# Exploring a minibinder's interface with a CCA-adding enzyme domain protein

The target is a CCA-adding enzyme C-terminal domain-containing protein from a Chloroflexota bacterium, possibly just one domain of it.

Target sequence: MQRLRFSARETALVSGMIEAHMRPVQIAQEQAPSRKAVYRFFRDTGEAGIDTLFLSLADHLGTMGPRVELEGWRRHVAVIDYVLRMRFEERVVVEPPKLVDGDDLMSALGIPPGPRLGELLELVREAQAAGELTTREEAIALARREASAG

Starting minibinder, 83 residues: RRERLRAVLRRVRRMLEDDDNELARGAFEGIIDGLEEEIRAIDDDDDDDDDDDDEYRRIRAVLDNAYDKFEDAYLAQVRRRRQ

Co-folded model of the target and the binder:
């Protein structure tokens, strides 16, 4: 189903927002939003995160059509409310401090640059957002455990 | 940011124009009003006291208003169908 019809210029500007807009819907489909899911949303949308929430709210209304259900609307609003709370009341979820970088993990684990390094960095950042670790030592320990598992 | 908000505003206005769901009209209008207010806040801000608390308050007001508008329309429709 075609969701959007815009001019070429508007399409280019909104394309990134459209892609990011799907993140709130994905969160709702996973039932309860997690702190990691909120981290990923703002990582992917950047400065457009709040603007994307406005679009997501409106898109729910437009997608529901004549089969609008109050409970579905309430659930979508609850997801957006949760994401807003994390952005403004739980800053560490959205902007976790950098405990380690790629050079740190390459040195500590002896692994080369590549997709595996990126995966480990993201696992660490997601764990930081979730409050599962708070120190450099914990970040390196997590990365080491995950590298051994795979 | 202003350019992104204007793009979102244009999209929401088209959704309202294409929408045949009477229940959603008030909520769409509330979202449009909120987007216009955000754009005005950017245009009028020559002063550095617009902080996260003010932004959060404005955005929450839009969310709460859109929520209430749809619920009110839905409940009114239920009442009409009972009569």

The site is mostly helical. It combines hydrophobic target residues, including Phe54, Leu57, Leu61, Trp73 and Phe88, with charged ones such as Asp51, Arg74 and Asp81. The binder meets it with three helices.

All structures and outcomes here are computed rather than measured, with each effect coming from a comparison of predicted interfaces. Each mutant makes its changes to the running best binder, initially the starting design.

## 1. R11H, L35I and I59S

Binder Arg11 forms a salt bridge with target Asp59, Leu35 touches target Phe54, and Ile59 lies against target Ile50, Phe54, Leu84 and Phe88. Predicted affinity after these changes stands above that of the starting design, so this mutant becomes the running best.

His11 trades the salt bridge for contact with target Val14, Ile35 stays on Phe54, and Ser59 keeps only Phe54 and Leu84. The contacts, mostly losses, do not explain the gain.

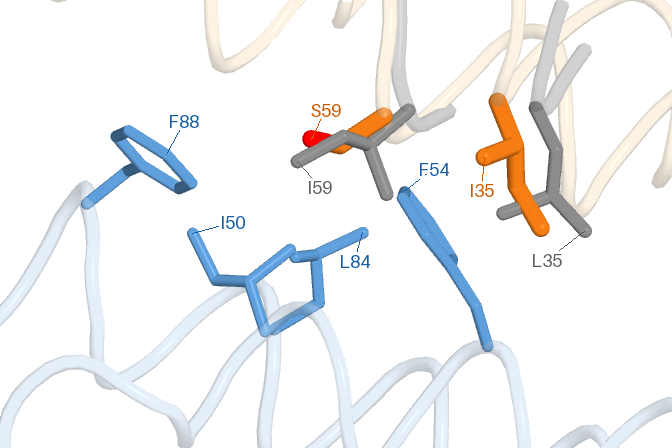
I59S and L35I with target Ile50, Phe54, Leu84 and Phe88; old side chains are gray, new ones orange and target residues blue. The close-ups each come from a single predicted structure, whose polar contacts are dashed; the text counts only contacts that most of the models share.

## 2. L63K and A66Y

Let's talk about L63K and A66Y, in helix 3. Binder Leu63 nestles among target Leu57, Val77, Ile80 and Asp81, and Ala66 also touches Leu57. The pair is predicted to hurt binding badly and is discarded.

No reliable arrangement of the complex emerges. A charge in mostly hydrophobic surroundings, a ring in an alanine's space, or both could be responsible.

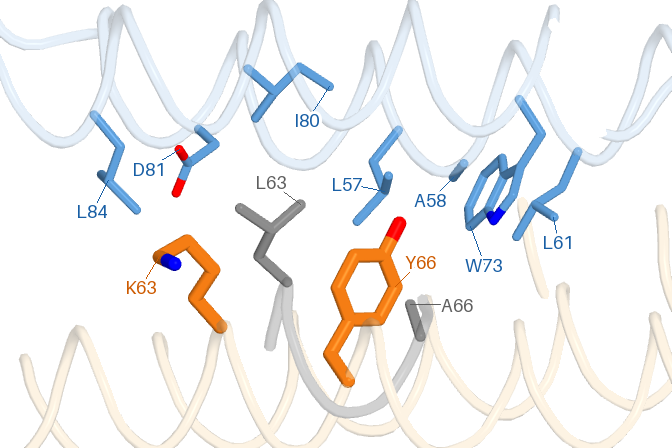
L63K and A66Y laid onto the earlier design's pose, near target Leu57, Trp73, Ile80 and Asp81.

## 3. R4L, E55L and Y67L

Binder Arg4, in helix 1, pairs with target Asp51 and hydrogen-bonds to the backbone of target Glu47. In helix 3, Glu55 touches target Phe88, and Tyr67 meets target Trp73, Arg74 and Val77. For this mutant, the model expects binding to fall, so the running best stays.

Leu55 adds target Ile50, but Leu4 cannot make arginine's polar bonds and Leu67 only grazes the target. Either loss may outweigh the new contact.

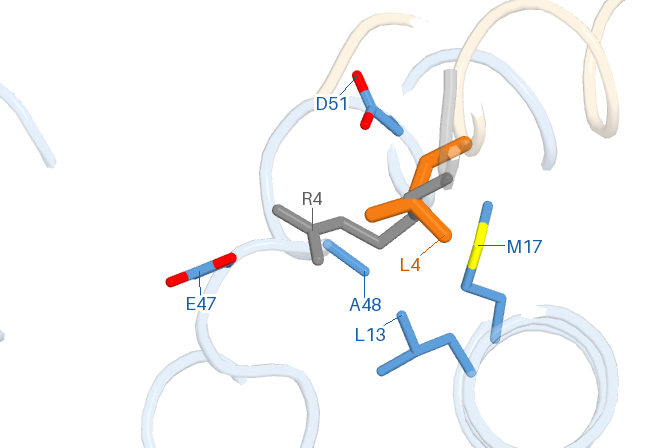
R4L with target Leu13, Met17, Glu47, Ala48 and Asp51.

## 4. A7Q and M15F

In helix 1, binder Ala7 skims target Glu10, Leu13 and Val14, while Met15 rests on target Ala58 and Asp59. Against the target, these changes make for an essentially unchanged binder in the prediction, and neither is kept.

Gln7 meets the same neighbors more fully, and Phe15 exchanges target Ala58 for Gly62. The gains and losses may simply balance.

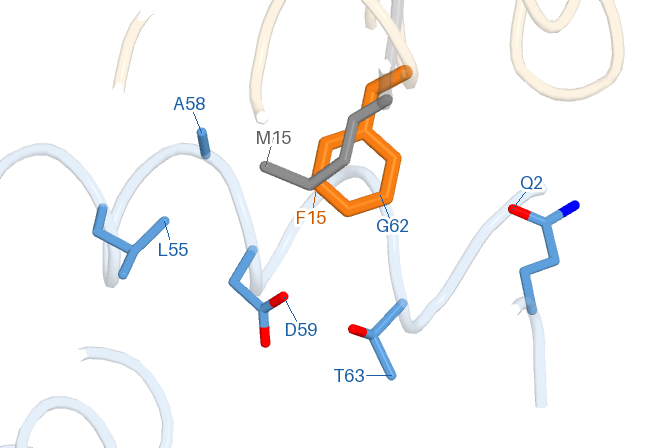
M15F with target Leu55, Ala58, Asp59 and Gly62.

## 5. R4F, L5I and V62I

Binder Arg4 and Leu5 both contact target Asp51, while Val62, in helix 3, touches target Phe54. If the binder takes on these changes, its predicted engagement with the target is severely impaired. They are dropped.

The binder can no longer be placed reliably. Phenylalanine, like leucine, lacks Arg4's charge and hydrogen-bond donors, a plausible cause, though the isoleucines may contribute.

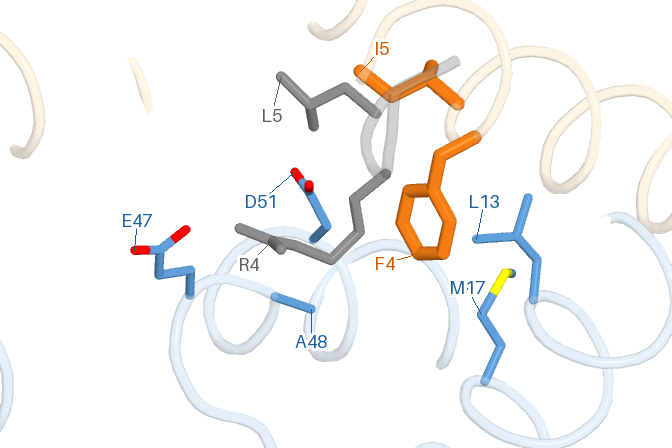
R4F and L5I with target Met17, Glu47, Ala48 and Asp51.

## 6. R10Y and A24V

Binder Arg10, in helix 1, forms a salt bridge with target Glu10, and Ala24, in helix 2, touches target Leu61. Predicted affinity after these changes stands about level with that of the running best, which stays.

Tyr10 has no lasting contact, while Val24 adds target Val68 and binder Arg4 gains a salt bridge with target Glu47. The lost bridge seems either dispensable or compensated.

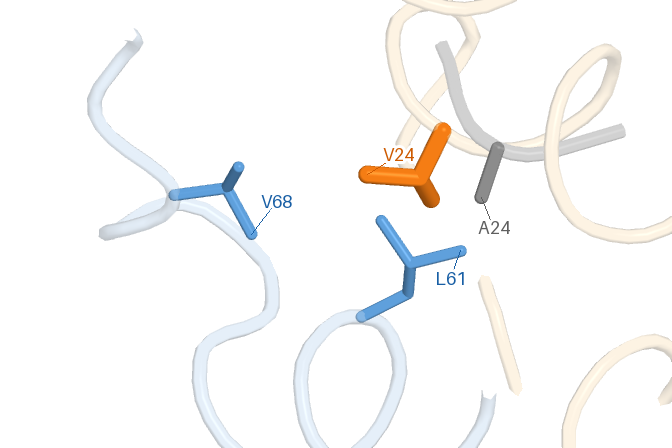
A24V with target Leu61 and Val68.

## 7. F28L and L63I

Consider F28L and L63I. Binder Phe28, in helix 2, covers target Ala58 and Leu61, and Leu63 meets target Leu57, Val77, Ile80 and Asp81. The pair hardly alters predicted binding and is not kept.

Leu28 retains the ring's partners, while Ile63 settles against target Ile80 and Leu84. Both positions appear to tolerate a conservative hydrophobic replacement.

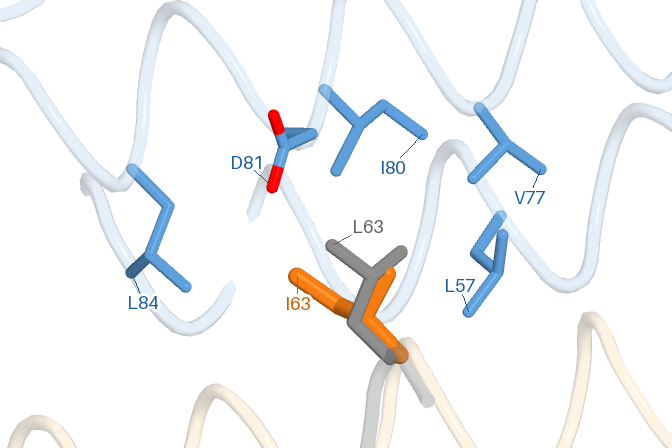
L63I with target Leu57, Val77, Ile80, Asp81 and Leu84.

## 8. L23E and E71D

Binder Leu23, in helix 2, brushes target Val68, and Glu71, in helix 3, forms a salt bridge with target Arg74. For these changes, the model expects binding to fall, and they are set aside.

Asp71 keeps the bridge, Glu23 finds no stable partner, and binder Ala24 loses target Leu61. Looser hydrophobic packing may be the cost, although the shorter acid could also matter.

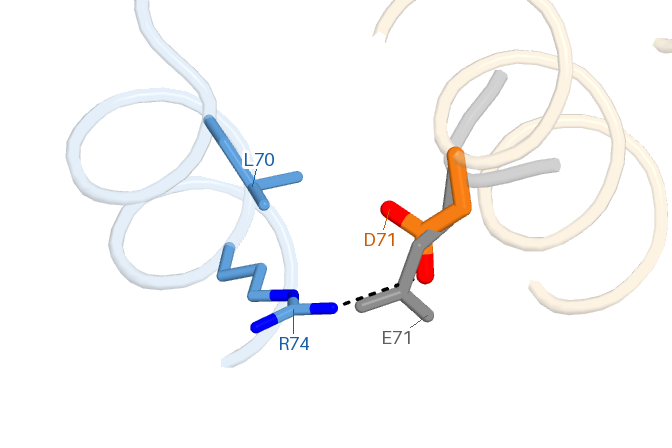
E71D with target Leu70 and Arg74.

## 9. F28L, D52Y and V62Y

Binder Phe28 sits on target Ala58 and Leu61. In helix 3, Asp52 pairs with target Arg91 and Val62 touches target Phe54. These changes make for a worse predicted binder, so the running best stands.

Tyr52 gives up the salt bridge, hydrogen-bonds to target Arg87 and touches Phe88. Tyr62 still meets target Phe54, but binder Ile35 no longer does. Leu28 keeps its partners, as in mutant 7, so suspicion falls on the tyrosines.

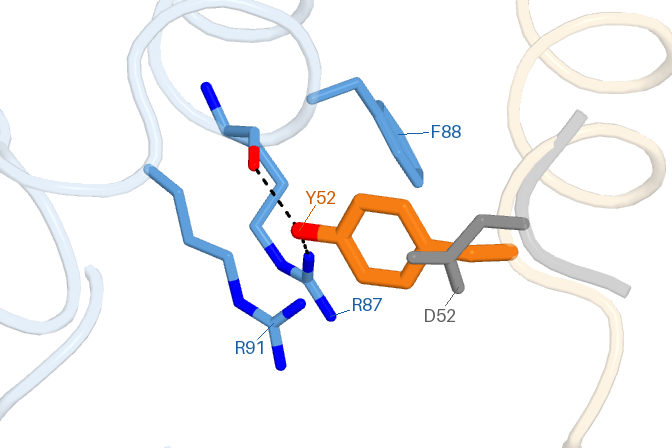
D52Y with target Arg87, Phe88 and Arg91.

## 10. A7G, F70N and E71K

Binder Ala7 only skims the target. Phe70, in helix 3, lies among target Leu61, Val68 and Trp73, and Glu71 pairs with target Arg74. If the binder takes on these changes, its engagement is expected to be greatly impaired. None is kept.

Asn70 retains only Trp73 and Lys71 loses the salt bridge. Both losses probably count, and glycine may also destabilize helix 1.

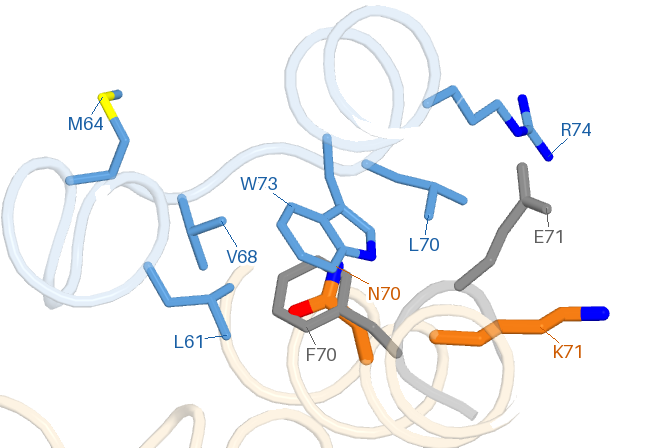
F70N and E71K with target Leu61, Val68, Trp73 and Arg74.

## 11. Y56F, A66F and F70Y

Along helix 3, binder Tyr56 touches target Leu84 and Phe88 and hydrogen-bonds to Glu89. Binder Ala66 meets target Leu57, and Phe70 meets target Leu61, Val68 and Trp73. Predicted affinity after these changes stands far below that of the running best, which remains.

There is no dependable structure to read. As in mutant 2, a ring at position 66 may crowd the interface, and Tyr70's hydroxyl may suit its nonpolar surroundings poorly.

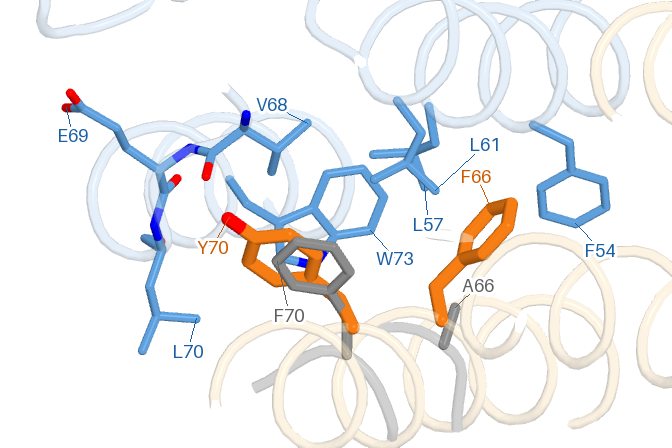
F70Y and A66F with target Leu57, Leu61, Val68 and Trp73.

## 12. L5K, A24L and E38R

Let's turn to L5K, A24L and E38R. Binder Leu5 touches target Asp51, Ala24 touches target Leu61, and Glu38, in helix 2, grazes target Phe54. The combination sharply hurts predicted binding and is discarded.

Leu24 adds target Gly65. Lys5 and Arg38 form salt bridges with target Asp51, but binder Arg1 and Arg4 lose theirs, and Arg4 loses its hydrogen bond to the target backbone. The new charges seem to displace a better arrangement.

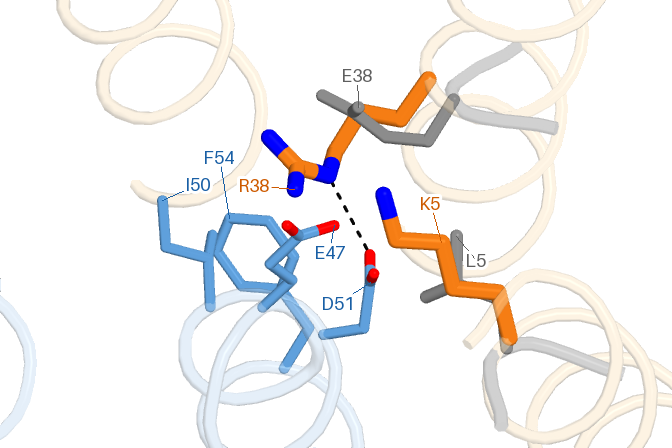
E38R and L5K with target Glu47, Ile50, Asp51 and Phe54.

## 13. L5Q and R14W

In helix 1, binder Leu5 leans on target Asp51, while Arg14 scarcely reaches target Glu10. For this pair, the model expects binding to fall, and the running best is retained.

Trp14 finds target Ser7, but Gln5 hardly meets Asp51, and binder Arg1 loses its salt bridge there. Leucine may help seat this end of the helix.

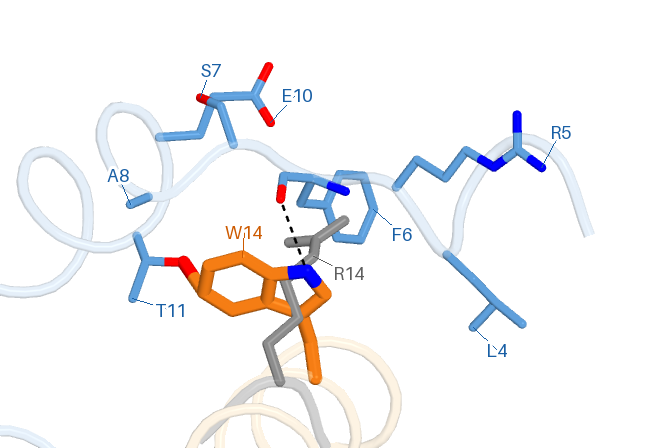
R14W with target Phe6, Ser7 and Glu10.

## 14. G26A and Y56E

Binder Gly26, in helix 2, has no consistent target contact, while Tyr56 touches target Leu84 and Phe88 and hydrogen-bonds to Glu89. Against the target, these changes make for a better predicted binder, which becomes the running best.

Glu56 keeps Phe88 but sits near the like-charged Glu89, which hardly explains a gain. Ala26 has no target partner either, yet binder Ala27 now reaches target Trp73. Alanine favors helices more than glycine and may steady helix 2, though neither change is tested alone.

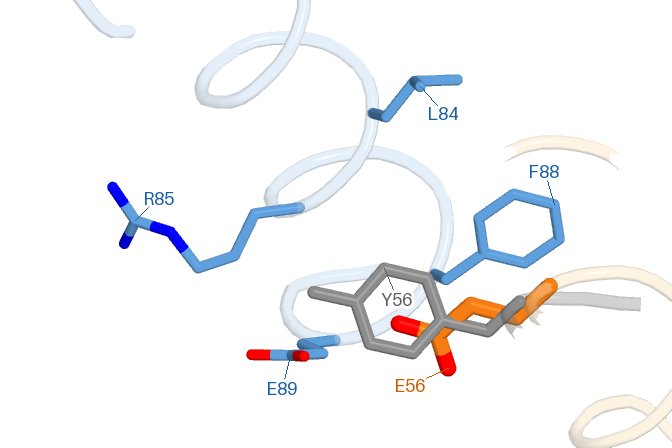
Y56E with target Leu84, Arg85, Phe88 and Glu89.

## 15. E17A, D53E and D54E

Binder Glu17, in helix 1, and Asp53 and Asp54, in helix 3, have no regular partners on the target. If the binder takes on these changes, its engagement is predicted to be preserved. They are not carried forward.

The replacements also stay off the interface, probably why they matter so little.

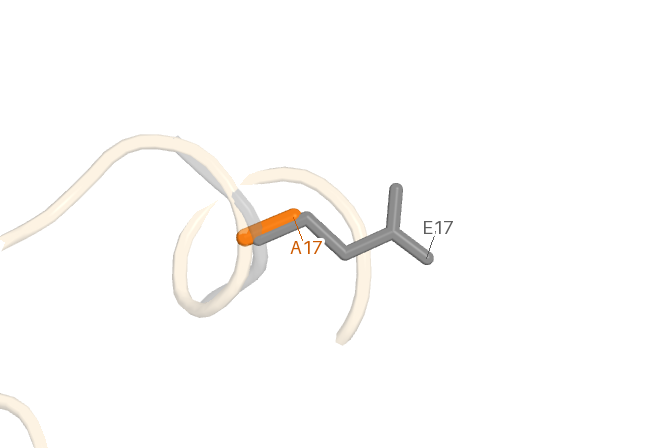
E17A, with no target residue close enough to draw.

## 16. N21D and R60Y

Binder Asn21, in a loop, hydrogen-bonds to the backbone of target Pro66, and Arg60, in helix 3, pairs with target Asp81. Computed affinity after these changes stands roughly level with that of the running best, which stays.

Both interactions disappear, but Tyr60 touches target Leu84 and hydrogen-bonds to the backbone of target Arg85, perhaps making up the difference.

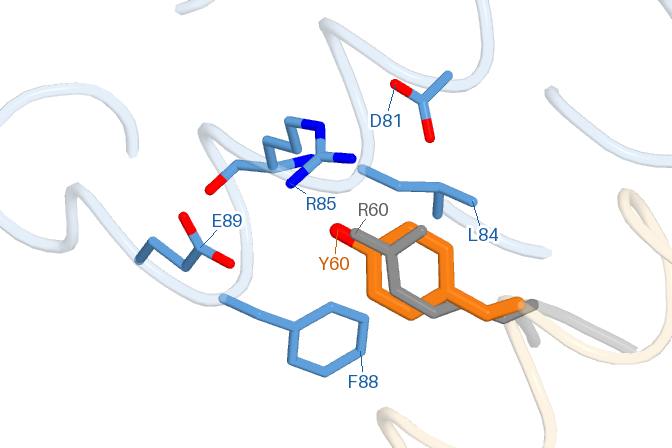
R60Y with target Asp81, Leu84 and Arg85.

## 17. A27V and F70Y

Let's look at A27V and F70Y. From helices 2 and 3, binder Ala27 and Phe70 converge on target Leu61 and Trp73. The pair is predicted to hurt binding severely and is dropped.

The model finds no trustworthy placement. This shared patch may lack room for valine's branch or tyrosine's hydroxyl. F70Y also appears in mutant 11, which makes it suspect without isolating it.

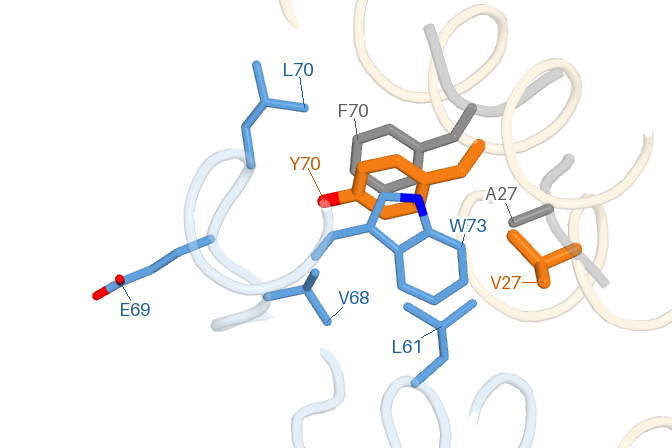
F70Y and A27V with target Leu61, Val68, Leu70 and Trp73.

## 18. R1N and E56K

The binder's N-terminal Arg1 pairs with target Asp51, and Glu56 touches target Phe88 near Glu89. For these changes, the model expects binding to hold, and the running best stays.

Asn1 lets go of the target, while Lys56 forms a salt bridge with Glu89. One bridge may offset the other, or neither may matter much.

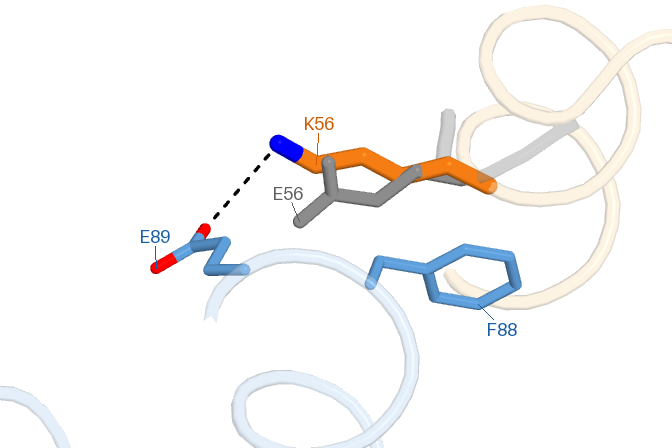
E56K with target Phe88 and Glu89.

## What this target wants from a binder

The best design overall is mutant 14, which carries R11H, G26A, L35I, Y56E and I59S. Its interface is confidently modelled, and it is predicted to bind better than the start.

Final sequence: RRERLRAVLRHVRRMLEDDDNELARAAFEGIIDGIEEEIRAIDDDDDDDDDDDDEERRSRAVLDNAYDKFEDAYLAQVRRRRQ

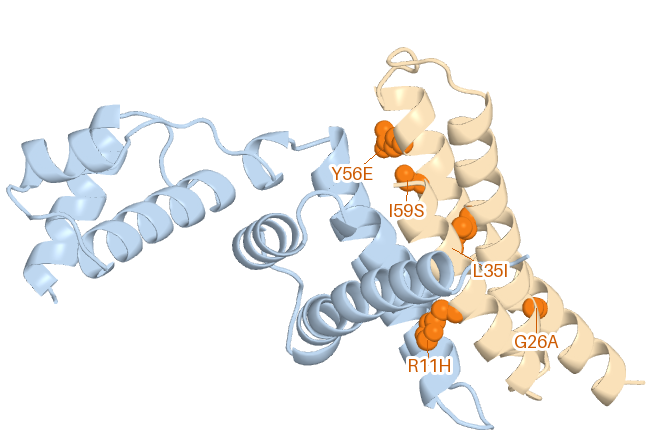
The final complex, with the target pale blue, the binder pale orange and side chains that differ from the start as orange spheres.

Because every mutant combines changes, lessons about single positions are inferences. The predictions favor a closely fitted hydrophobic center: binder Phe70 and a small Ala27 against target Leu61 and Trp73, with a small Ala66 alongside. They accept phenylalanine or leucine at binder position 28, and leucine or isoleucine at 63. Binder Ile31 covers target Leu57 and Ala58, while the aliphatic Ile35 and Val62 meet target Phe54.

Around that center, the predictions favor binder Arg4 bonded to target Asp51 and the Glu47 backbone, binder Leu5 beside it, and binder Glu71 facing target Arg74. Binder positions 1, 10, 21, 56 and 60 look more forgiving, and alanine at 26 may support its helix.

They weigh against rings at binder positions 62 and 66, polar groups at 5, 63 and 70, hydrophobic replacements for Arg4, and added positive charges that compete with it for target Asp51.